# Mutations in a minibinder against 5-formyltetrahydrofolate cyclo-ligase

The target is 5-formyltetrahydrofolate cyclo-ligase from Acaricomes phytoseiuli.

Target sequence: MAGTAEIAAAKSSLRQTIRKRRAGLSTEALRQSAADLRSTGAPVHEQLSPGSIIAAYLPFGSEPPVLPLLSELASDHSVFVPVCLPGRVMNWVLWEPGAELLPGPLPGLMEPSGERHSSRMMADAAVIFIPALAVSRDGSRLGQGGGYYDRFLAELSRGPLRCAVVFDEEVLPAGAIPTDSRDQAVEHVLCPGFTASLGSAGTPGDID

Starting binder: MEENMEKLNDLESELAEKGAEDLLWDILFEYQGGRYYIPNIFDYFIRYGSSSDVDEFIRIVLEKL

Folding the sequences together gives this model.
């Protein structure tokens, strides 16, 4: 693909800018963001039928801190979180507030315990909360570069609502995120300050 | 934490210039024993990596370049 190195460099530059801003977030700012995400997540929660399946994530490091929101969702829905495997494969484990987490294979990482389900089960999810570094108004998403969510989303039909979770400043104008054919778009954004539908920008690398 | 972030950002920039960003993910995959992957590896190393862990990771990646 012409410009592959240019796209990669542009993505890297943008990631570095966002990582630097996140590194400046205080513990208090993250705590407030967690409470705010609980509030701005309520409209998404209210749209779900009781007993819905929700694909989410356990926040790590400077990822948007969704745990209070997940705790509320788990009261009347089934919340699943991922375990990453070799080959960019994710399995999914039911999560409940207070659930015991086991040390993972690397120091400082925790992973959910419980039965692992394949990604195909998430085709039945009502919503997928997707961690990202940025999202644009046209629905493009910038991740860390590992390709796990892009592979996961490419293998699912378009049933579940794809909701990126970022901080307010990380919602960018349409066209601001370089994309290639493998990138998977999202339809909604959740931030501490707001939630919104995103525009359609054509899906790069859809059923390829 | 800020020092590790700068080192890792420099690595990512060099790999991007050379079209070799996949090396970063390939090595992490193998290093994790092939069973687990951290979707947010930069935050992992920034948060939990000692300076020597980060230097060793960078050295391994650059050797495969």
């Amino acid at each position: 693909m012409a410009g592959t190195a240019e796209i990669a460099a542009a993505k890297s530059s943008l990631r570095q800018t966002i990582r630097k801003r996140r590194a400046g977030l205080s513990t208090e700012a993250l705590r407030q963001s967690a409470a705010d995400l609980r509030s701005t997540g309520a409209p998404v929660h209210e749209q779900l039928s009781p007993g819905s399946i929700i694909a989410a994530y356990l926040p790590f490091g400077s990822e948007p801190p969704v745990l209070p929101l997940l705790s509320e969702l788990a009261s009347d829905h089934s919340v699943f979180v991922p375990v990453c495997l070799p080959g960019r494969v994710m399995n999914w484990v039911l999560w409940e507030p207070g659930a015991e987490l086991l040390p993972g294979p690397l120091p400082g990482l925790m992973e959910p315990s419980g039965e692992r389900h394949s990604s195909r089960m998430m085709a039945d999810a009502a919503v997928i909360f997707i961690p990202a570094l940025a999202v644009s108004r046209d629905g493009s998403r910038l991740g860390q570069g590992g390709g796990y969510y892009d592979r996961f989303l490419a293998e699912l039909s378009r049933g579940p609502l794809r909701c990126a979770v970022v901080f307010d400043e990380e919602v960018l104008p349409a066209g601001a995120i370089p994309t290639d054919s493998r990138d998977q778009a999202v339809e909604h954004v959740l931030c501490p300050g707001f939630t919104a539908s995103l525009g359609s920008a054509g899906t790069p690398g859809d059923i390829d | 934490m800020e020092e590790n972030m700068e080192k890792l950002n420099d690595l990512e920039s060099e790999l991007a210039e050379k079209g070799a960003e996949d090396l970063l993910w390939d090595i992490l995959f193998e290093y994790q024993g092939g069973r687990y992957y951290i979707p947010n590896i930069f935050d992992y190393f920034i948060r939990y990596g000692s300076s020597s862990d980060v230097d060793e990771f960078i050295r391994i990646v650059l050797e495969k370049l």

All structures and binding effects described here come from computation, not from measurement.

Step 1. The mutation E21Y, in the binder's second helix, replaces a glutamate that only grazes target A8, S12 and R15. The variant is expected to bind about as well as the starting design, which remains the current lead. The tyrosine hydrogen-bonds to the backbone of target Q144 and rests against G145, but binder E12 loses its hydrogen bond to target S12. The gains and losses may cancel.

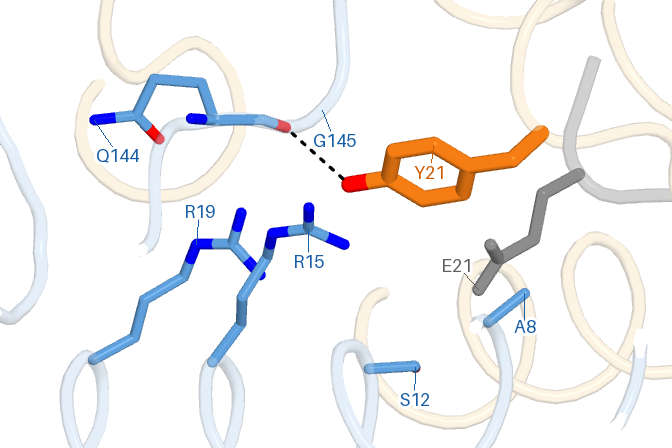
E21Y with target A8, S12, R15, Q144 and G145, showing the old side chain in gray, the new one in orange and target residues in blue. Only one of the repeated predictions is pictured each time, with dashes for its possible hydrogen bonds; only those that persist from model to model count as bonds in the text.

Step 2. E12P changes a first-helix glutamate that hydrogen-bonds to target S12 and forms salt bridges with R15 and R19. It is predicted to destabilize the complex severely and is dropped. No reliable binding pose emerges. Proline removes the charge and lacks the backbone NH that a helix relies on, so distortion of the helix is a plausible cause.

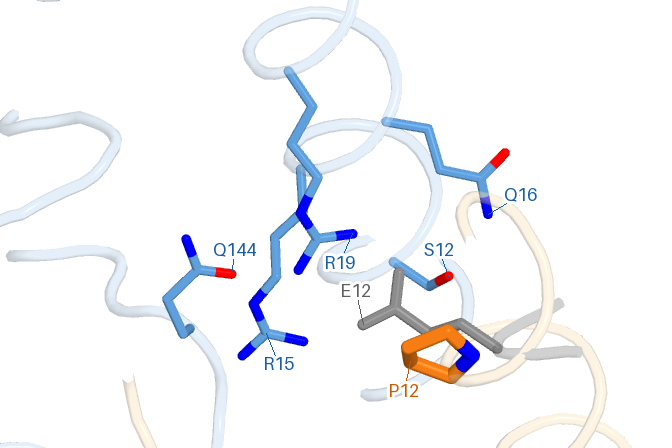
E12P laid onto the current lead's pose, with target S12, R15 and R19.

Step 3. N9D puts a negative charge on a first-helix residue that lies against target Q16 and hydrogen-bonds to it through its own backbone. Predicted binding is essentially unchanged, and the current lead stays. Aspartate keeps both contacts, probably because it matches asparagine in size and the hydrogen bond does not involve its side chain.

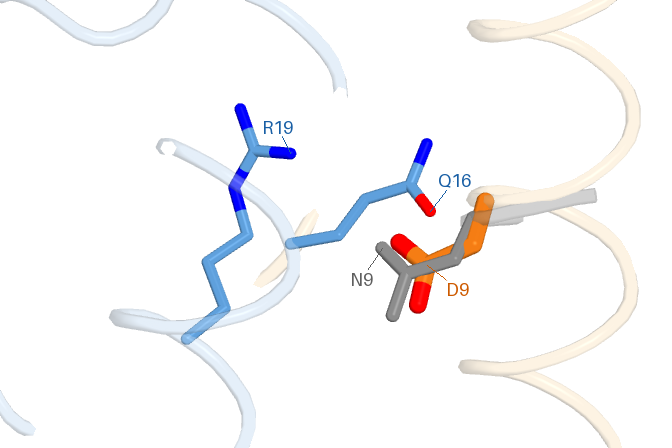
N9D beside target Q16 and R19.

Step 4. E12Q, F29H, P39G and R47I are made together. Binder E12 engages target S12, R15 and R19, while second-helix F29 touches target P86, loop residue P39 touches target C84, and third-helix R47 touches target G61. The complex is predicted to be about as stable as before, and none of these mutations is kept. The binder shifts, with Q12 hydrogen-bonding to target R19 and the Q144 backbone, and H29 meeting target L85 and P86. Binder G39 and I47 make little contact. New hydrogen bonds may offset the lost salt bridges, though the individual effects cannot be separated.

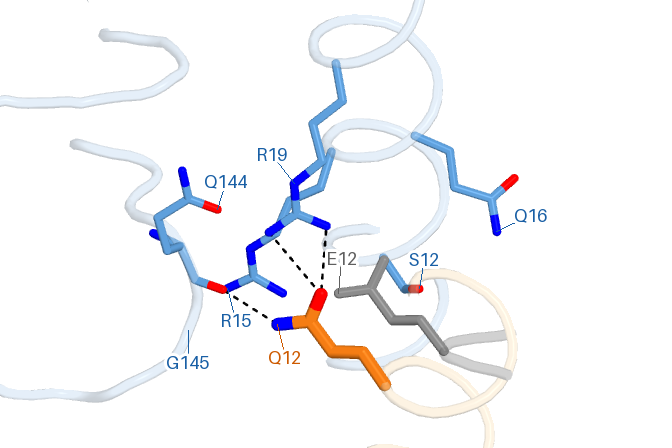
E12Q with target S12, R15, R19 and Q144.

Step 5. Y37E, in the loop between the binder's second and third helices, replaces a tyrosine that leans on target Y148. The result is expected to be a much stronger binder and becomes the current lead. The glutamate sits against target P86 and hydrogen-bonds to the backbone of G87 and R88, while its own backbone bonds to target Y148. Binder W25 also gains contact with target R88 and Y148. A carboxylate is a good acceptor for backbone NH groups, which probably helps fasten the two loops together.

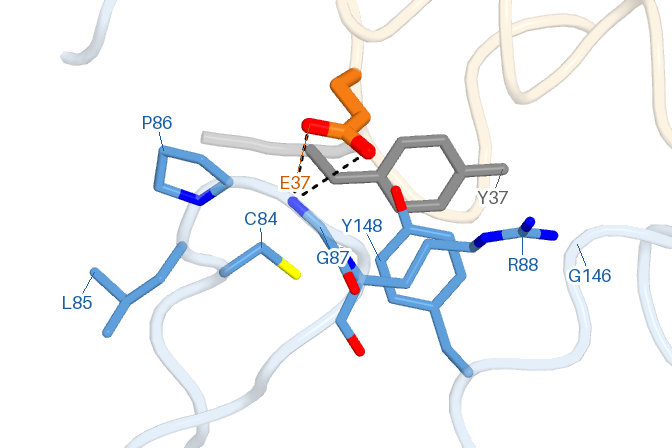
Y37E with target P86, G87, R88 and Y148.

Step 6. Y44R changes a third-helix tyrosine that nestles against target F60, L106 and L109 and hydrogen-bonds to the P107 backbone. The mutation is predicted to destabilize the complex and is set aside. Arginine still reaches target F60 and L109 but loses L106 and the hydrogen bond, suggesting that in this design it fits the largely nonpolar patch less well.

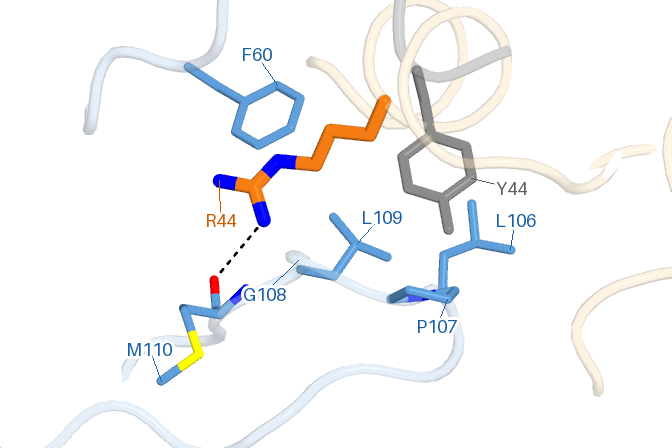
Y44R with target F60, L106, P107 and L109.

Step 7. Y48F removes the hydroxyl from a third-helix tyrosine that contacts target F60. Little change in binding is expected, so the current lead stands. Phenylalanine preserves the contact, which suggests that the ring is sufficient here.

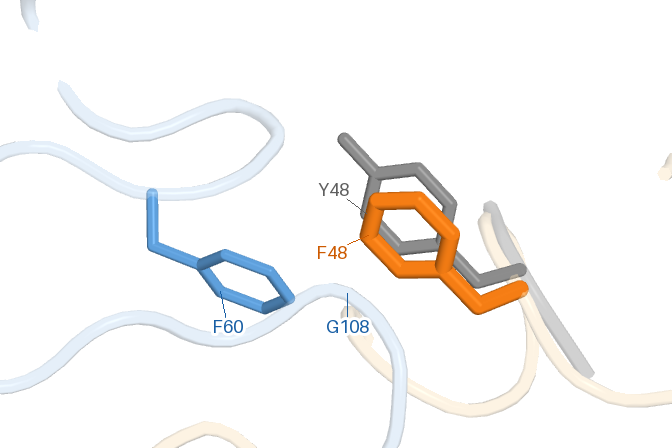
Y48F beside target F60 and G108.

Step 8. E17K reverses the charge of a first-helix residue that has no lasting contact with the target. The variant is expected to be neither a stronger nor a weaker binder to any real degree, and it is not retained. Lysine also stays clear of the target, which probably explains the tolerance.

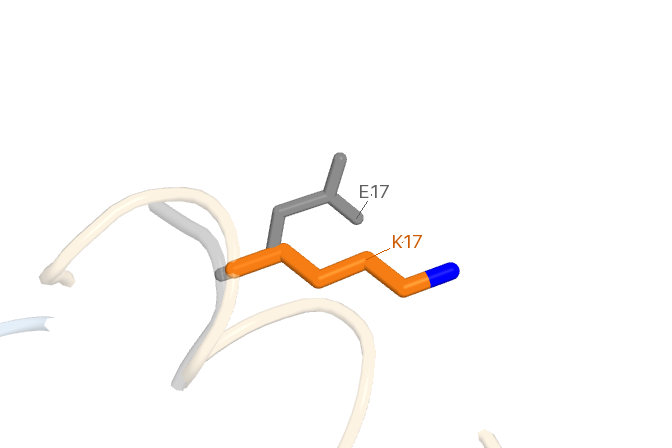
E17K, with no target residue near enough to be drawn.

Step 9. R35E reverses the charge of a loop arginine that hydrogen-bonds to the backbone of target P105 and touches L106. A weaker binder is predicted, and the current lead is unchanged. The glutamate instead meets target L85 and forms a salt bridge with R116, while binder W25 loses target R88 and Y148. The new ion pair apparently does not repay the contacts given up.

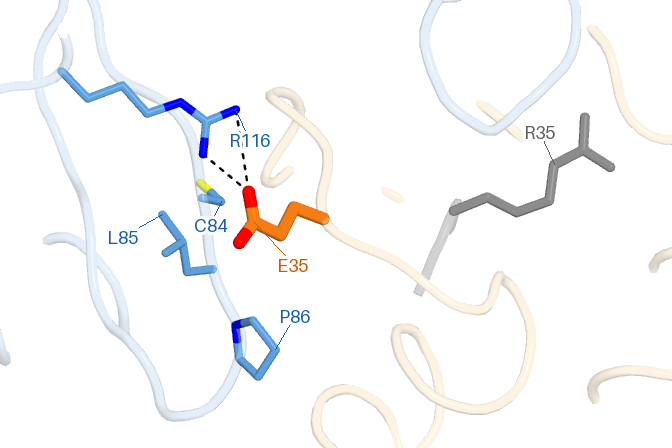
R35E with target L85, P86 and R116, the earlier binder laid onto the new pose.

Step 10. E37N substitutes a shorter, neutral side chain for the loop glutamate that contacts target P86, G87, R88 and Y148. This is predicted to destabilize the complex greatly, so glutamate stays. Asparagine merely brushes target C84, and the hydrogen bonds at this position disappear. Together with step 5, this suggests that the site needs glutamate's charge, its reach or both.

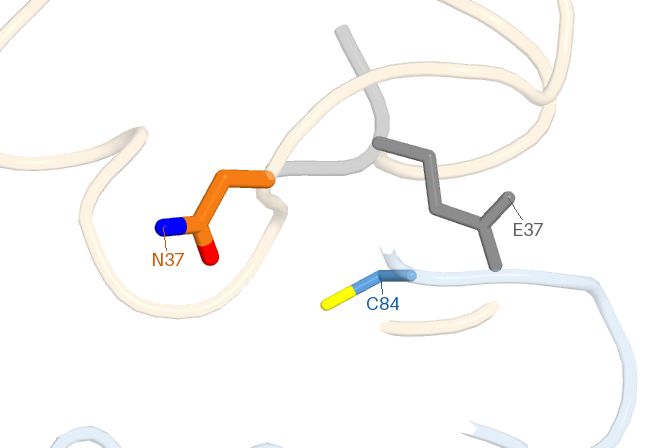
E37N near target C84, the earlier binder laid onto the new pose.

Step 11. Q32M, I38D, Y44R and Y48F are combined. Second-helix Q32 has no persistent target contact, and loop residue I38 touches target L109. Binder Y44 and Y48 both lie against target F60, with Y44 also engaging target L106, P107 and L109. The combination is predicted to stabilize the complex and becomes the current lead. M32 now reaches target P107, and D38 meets target C84 and L106. R44 hydrogen-bonds to the backbone of target P107 and G108, and F48 covers target F60, P107 and G108. Since Y44R alone is unfavorable and Y48F alone is neutral, the gain probably depends on Q32M, I38D or cooperation within the set.

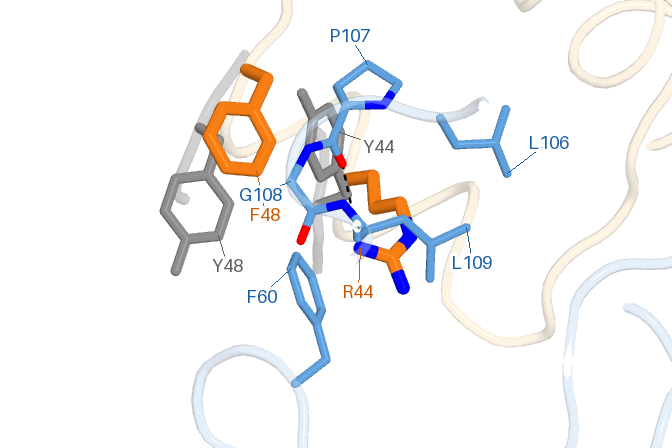
Y44R and Y48F with target F60, L106, P107, G108 and L109.

Step 12. R35E is made in the current lead, where the loop arginine now touches only target P86. The variant is expected to be a stronger binder and takes over as the current lead. Glutamate keeps that contact, and its backbone hydrogen-bonds to the backbone of target G87 and R88. The contrast with step 9 probably reflects a rearranged loop, in which arginine has no bond to target P105 left to lose. A negative charge may also suit the neighborhood of target R88.

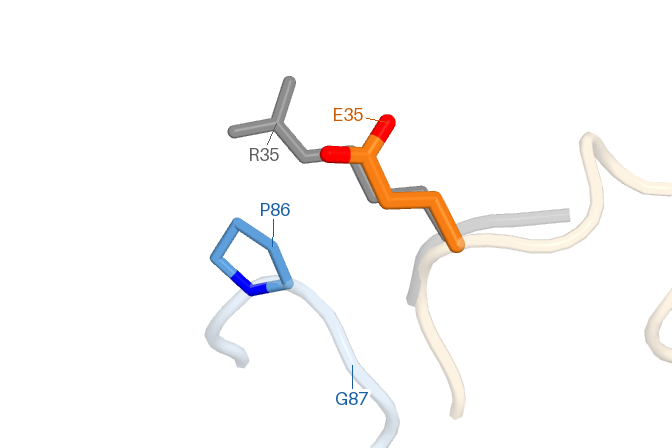
R35E beside target P86 and G87.

Step 13. Y36A, D38V and P39L in the loop accompany R44F in the third helix. Binder Y36 spans target C84, L85, P86, P105 and L106, D38 touches target L106, and P39 rests on target Y148 and Y149. R44 contacts target F60 and L109 and bonds to the P107 and G108 backbone. A much weaker binder is expected, and the set is discarded. A36 makes only a backbone hydrogen bond to target C84, V38 has no lasting contact, and L39 trades target Y148 for C84. F44 retains only target F60. The loss of the tyrosine's broad packing and the arginine's hydrogen bonds may both contribute.

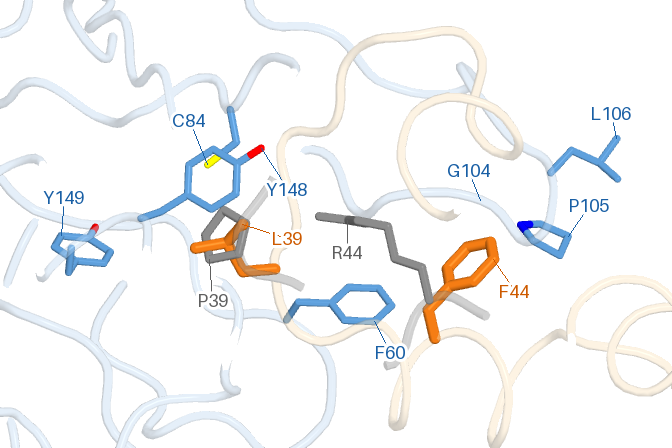
R44F and P39L with target F60, C84, Y148 and Y149.

Step 14. E35F, E37K, F42S and R44Y are introduced together. Binder E35 lies along target P86 to R88, and E37 now forms salt bridges with target R88 and R151. In the third helix, F42 touches target R19, and R44 engages target F60 and P107 to L109. The set is predicted to destabilize the complex sharply, and the current lead stays. The variant cannot be placed on the target with confidence, so its contacts offer no explanation. Repulsion between K37 and the target arginines is one possibility.

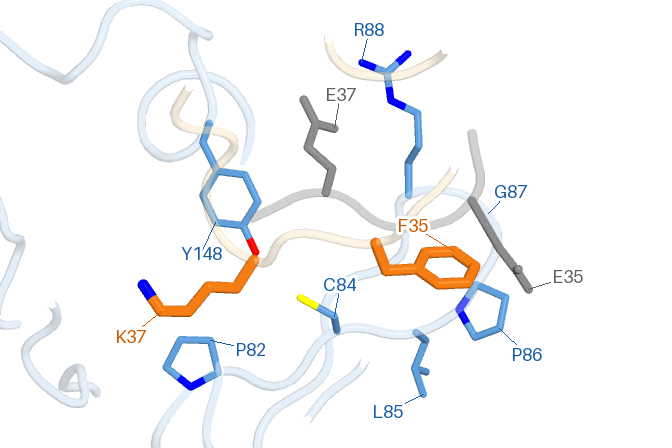
E37K and E35F laid onto the current lead's pose, with target P86, G87, R88 and Y148.

Step 15. M5E, E37Y, N40A and R44E are combined. First-helix M5 lies against target R19 and A23, and E37 pairs with target R88 and R151. Loop residue N40 touches target F60 and hydrogen-bonds to target E63, while R44 engages target F60 and P107 to L109. This variant is expected to be a far weaker binder and is not kept. In a shifted pose, E5 and Y37 scarcely reach the target, A40 touches target E63 without a hydrogen bond, and E44 keeps only target F60. The lost salt bridges and hydrogen bonds are likely causes, but no single mutation can be blamed.

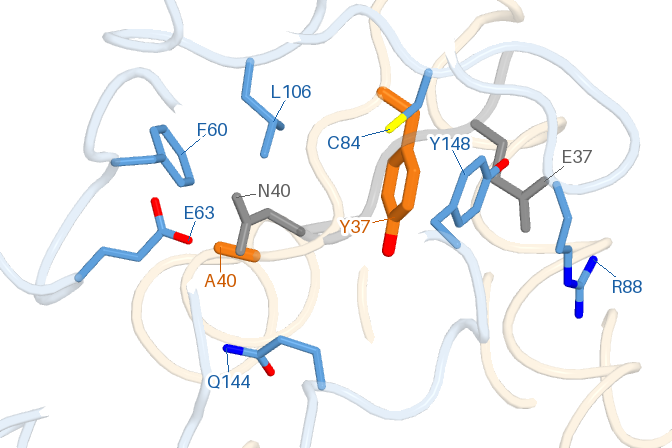
E37Y and N40A with target F60, E63, C84 and R88.

The best design overall comes from step 12. It carries Q32M, R35E, Y37E, I38D, Y44R and Y48F, has a confidently predicted interface, and is expected to be a much stronger binder than the starting design.

Final binder: MEENMEKLNDLESELAEKGAEDLLWDILFEYMGGEYEDPNIFDRFIRFGSSSDVDEFIRIVLEKL

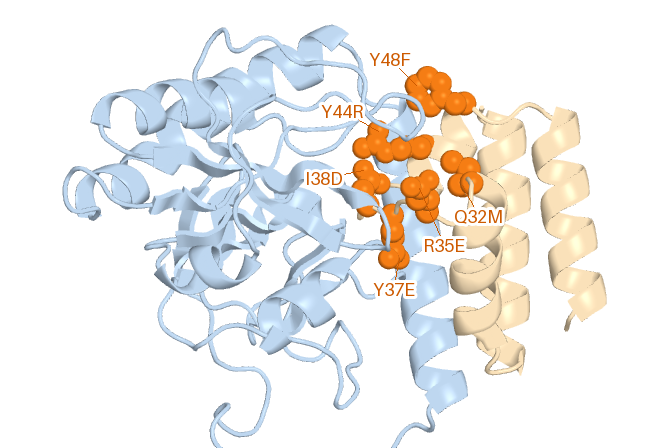
The final complex, with the target in pale blue, the binder in pale orange and the side chains that differ from the start as orange spheres.

The predictions favor an acidic binder loop facing target P86 to R88 and R151. Glutamate at binder position 37 has the clearest support, far outperforming tyrosine and asparagine. Glutamate at 35 helps only after the mutations of step 11. Binder Y36 and P39 supply nonpolar packing and N40 a hydrogen bond, although these are changed only in groups.

Against target F60 and P107 to L109, the predictions favor an aromatic ring at binder position 48 and a side chain at 44 that both packs and donates a hydrogen bond to the target backbone. Tyrosine does this, as does arginine when accompanied by M32, D38 and F48. Elsewhere, binder E12 pairs with target R15 and R19, and W25, which is never varied, lies over target Q144 to G146. Binder positions 9, 17 and 21 tolerate the substitutions tried. The predictions argue against proline at 12, against giving up glutamate at 37, and against combinations that strip the loop's contacts along with the hydrogen bonds at 44.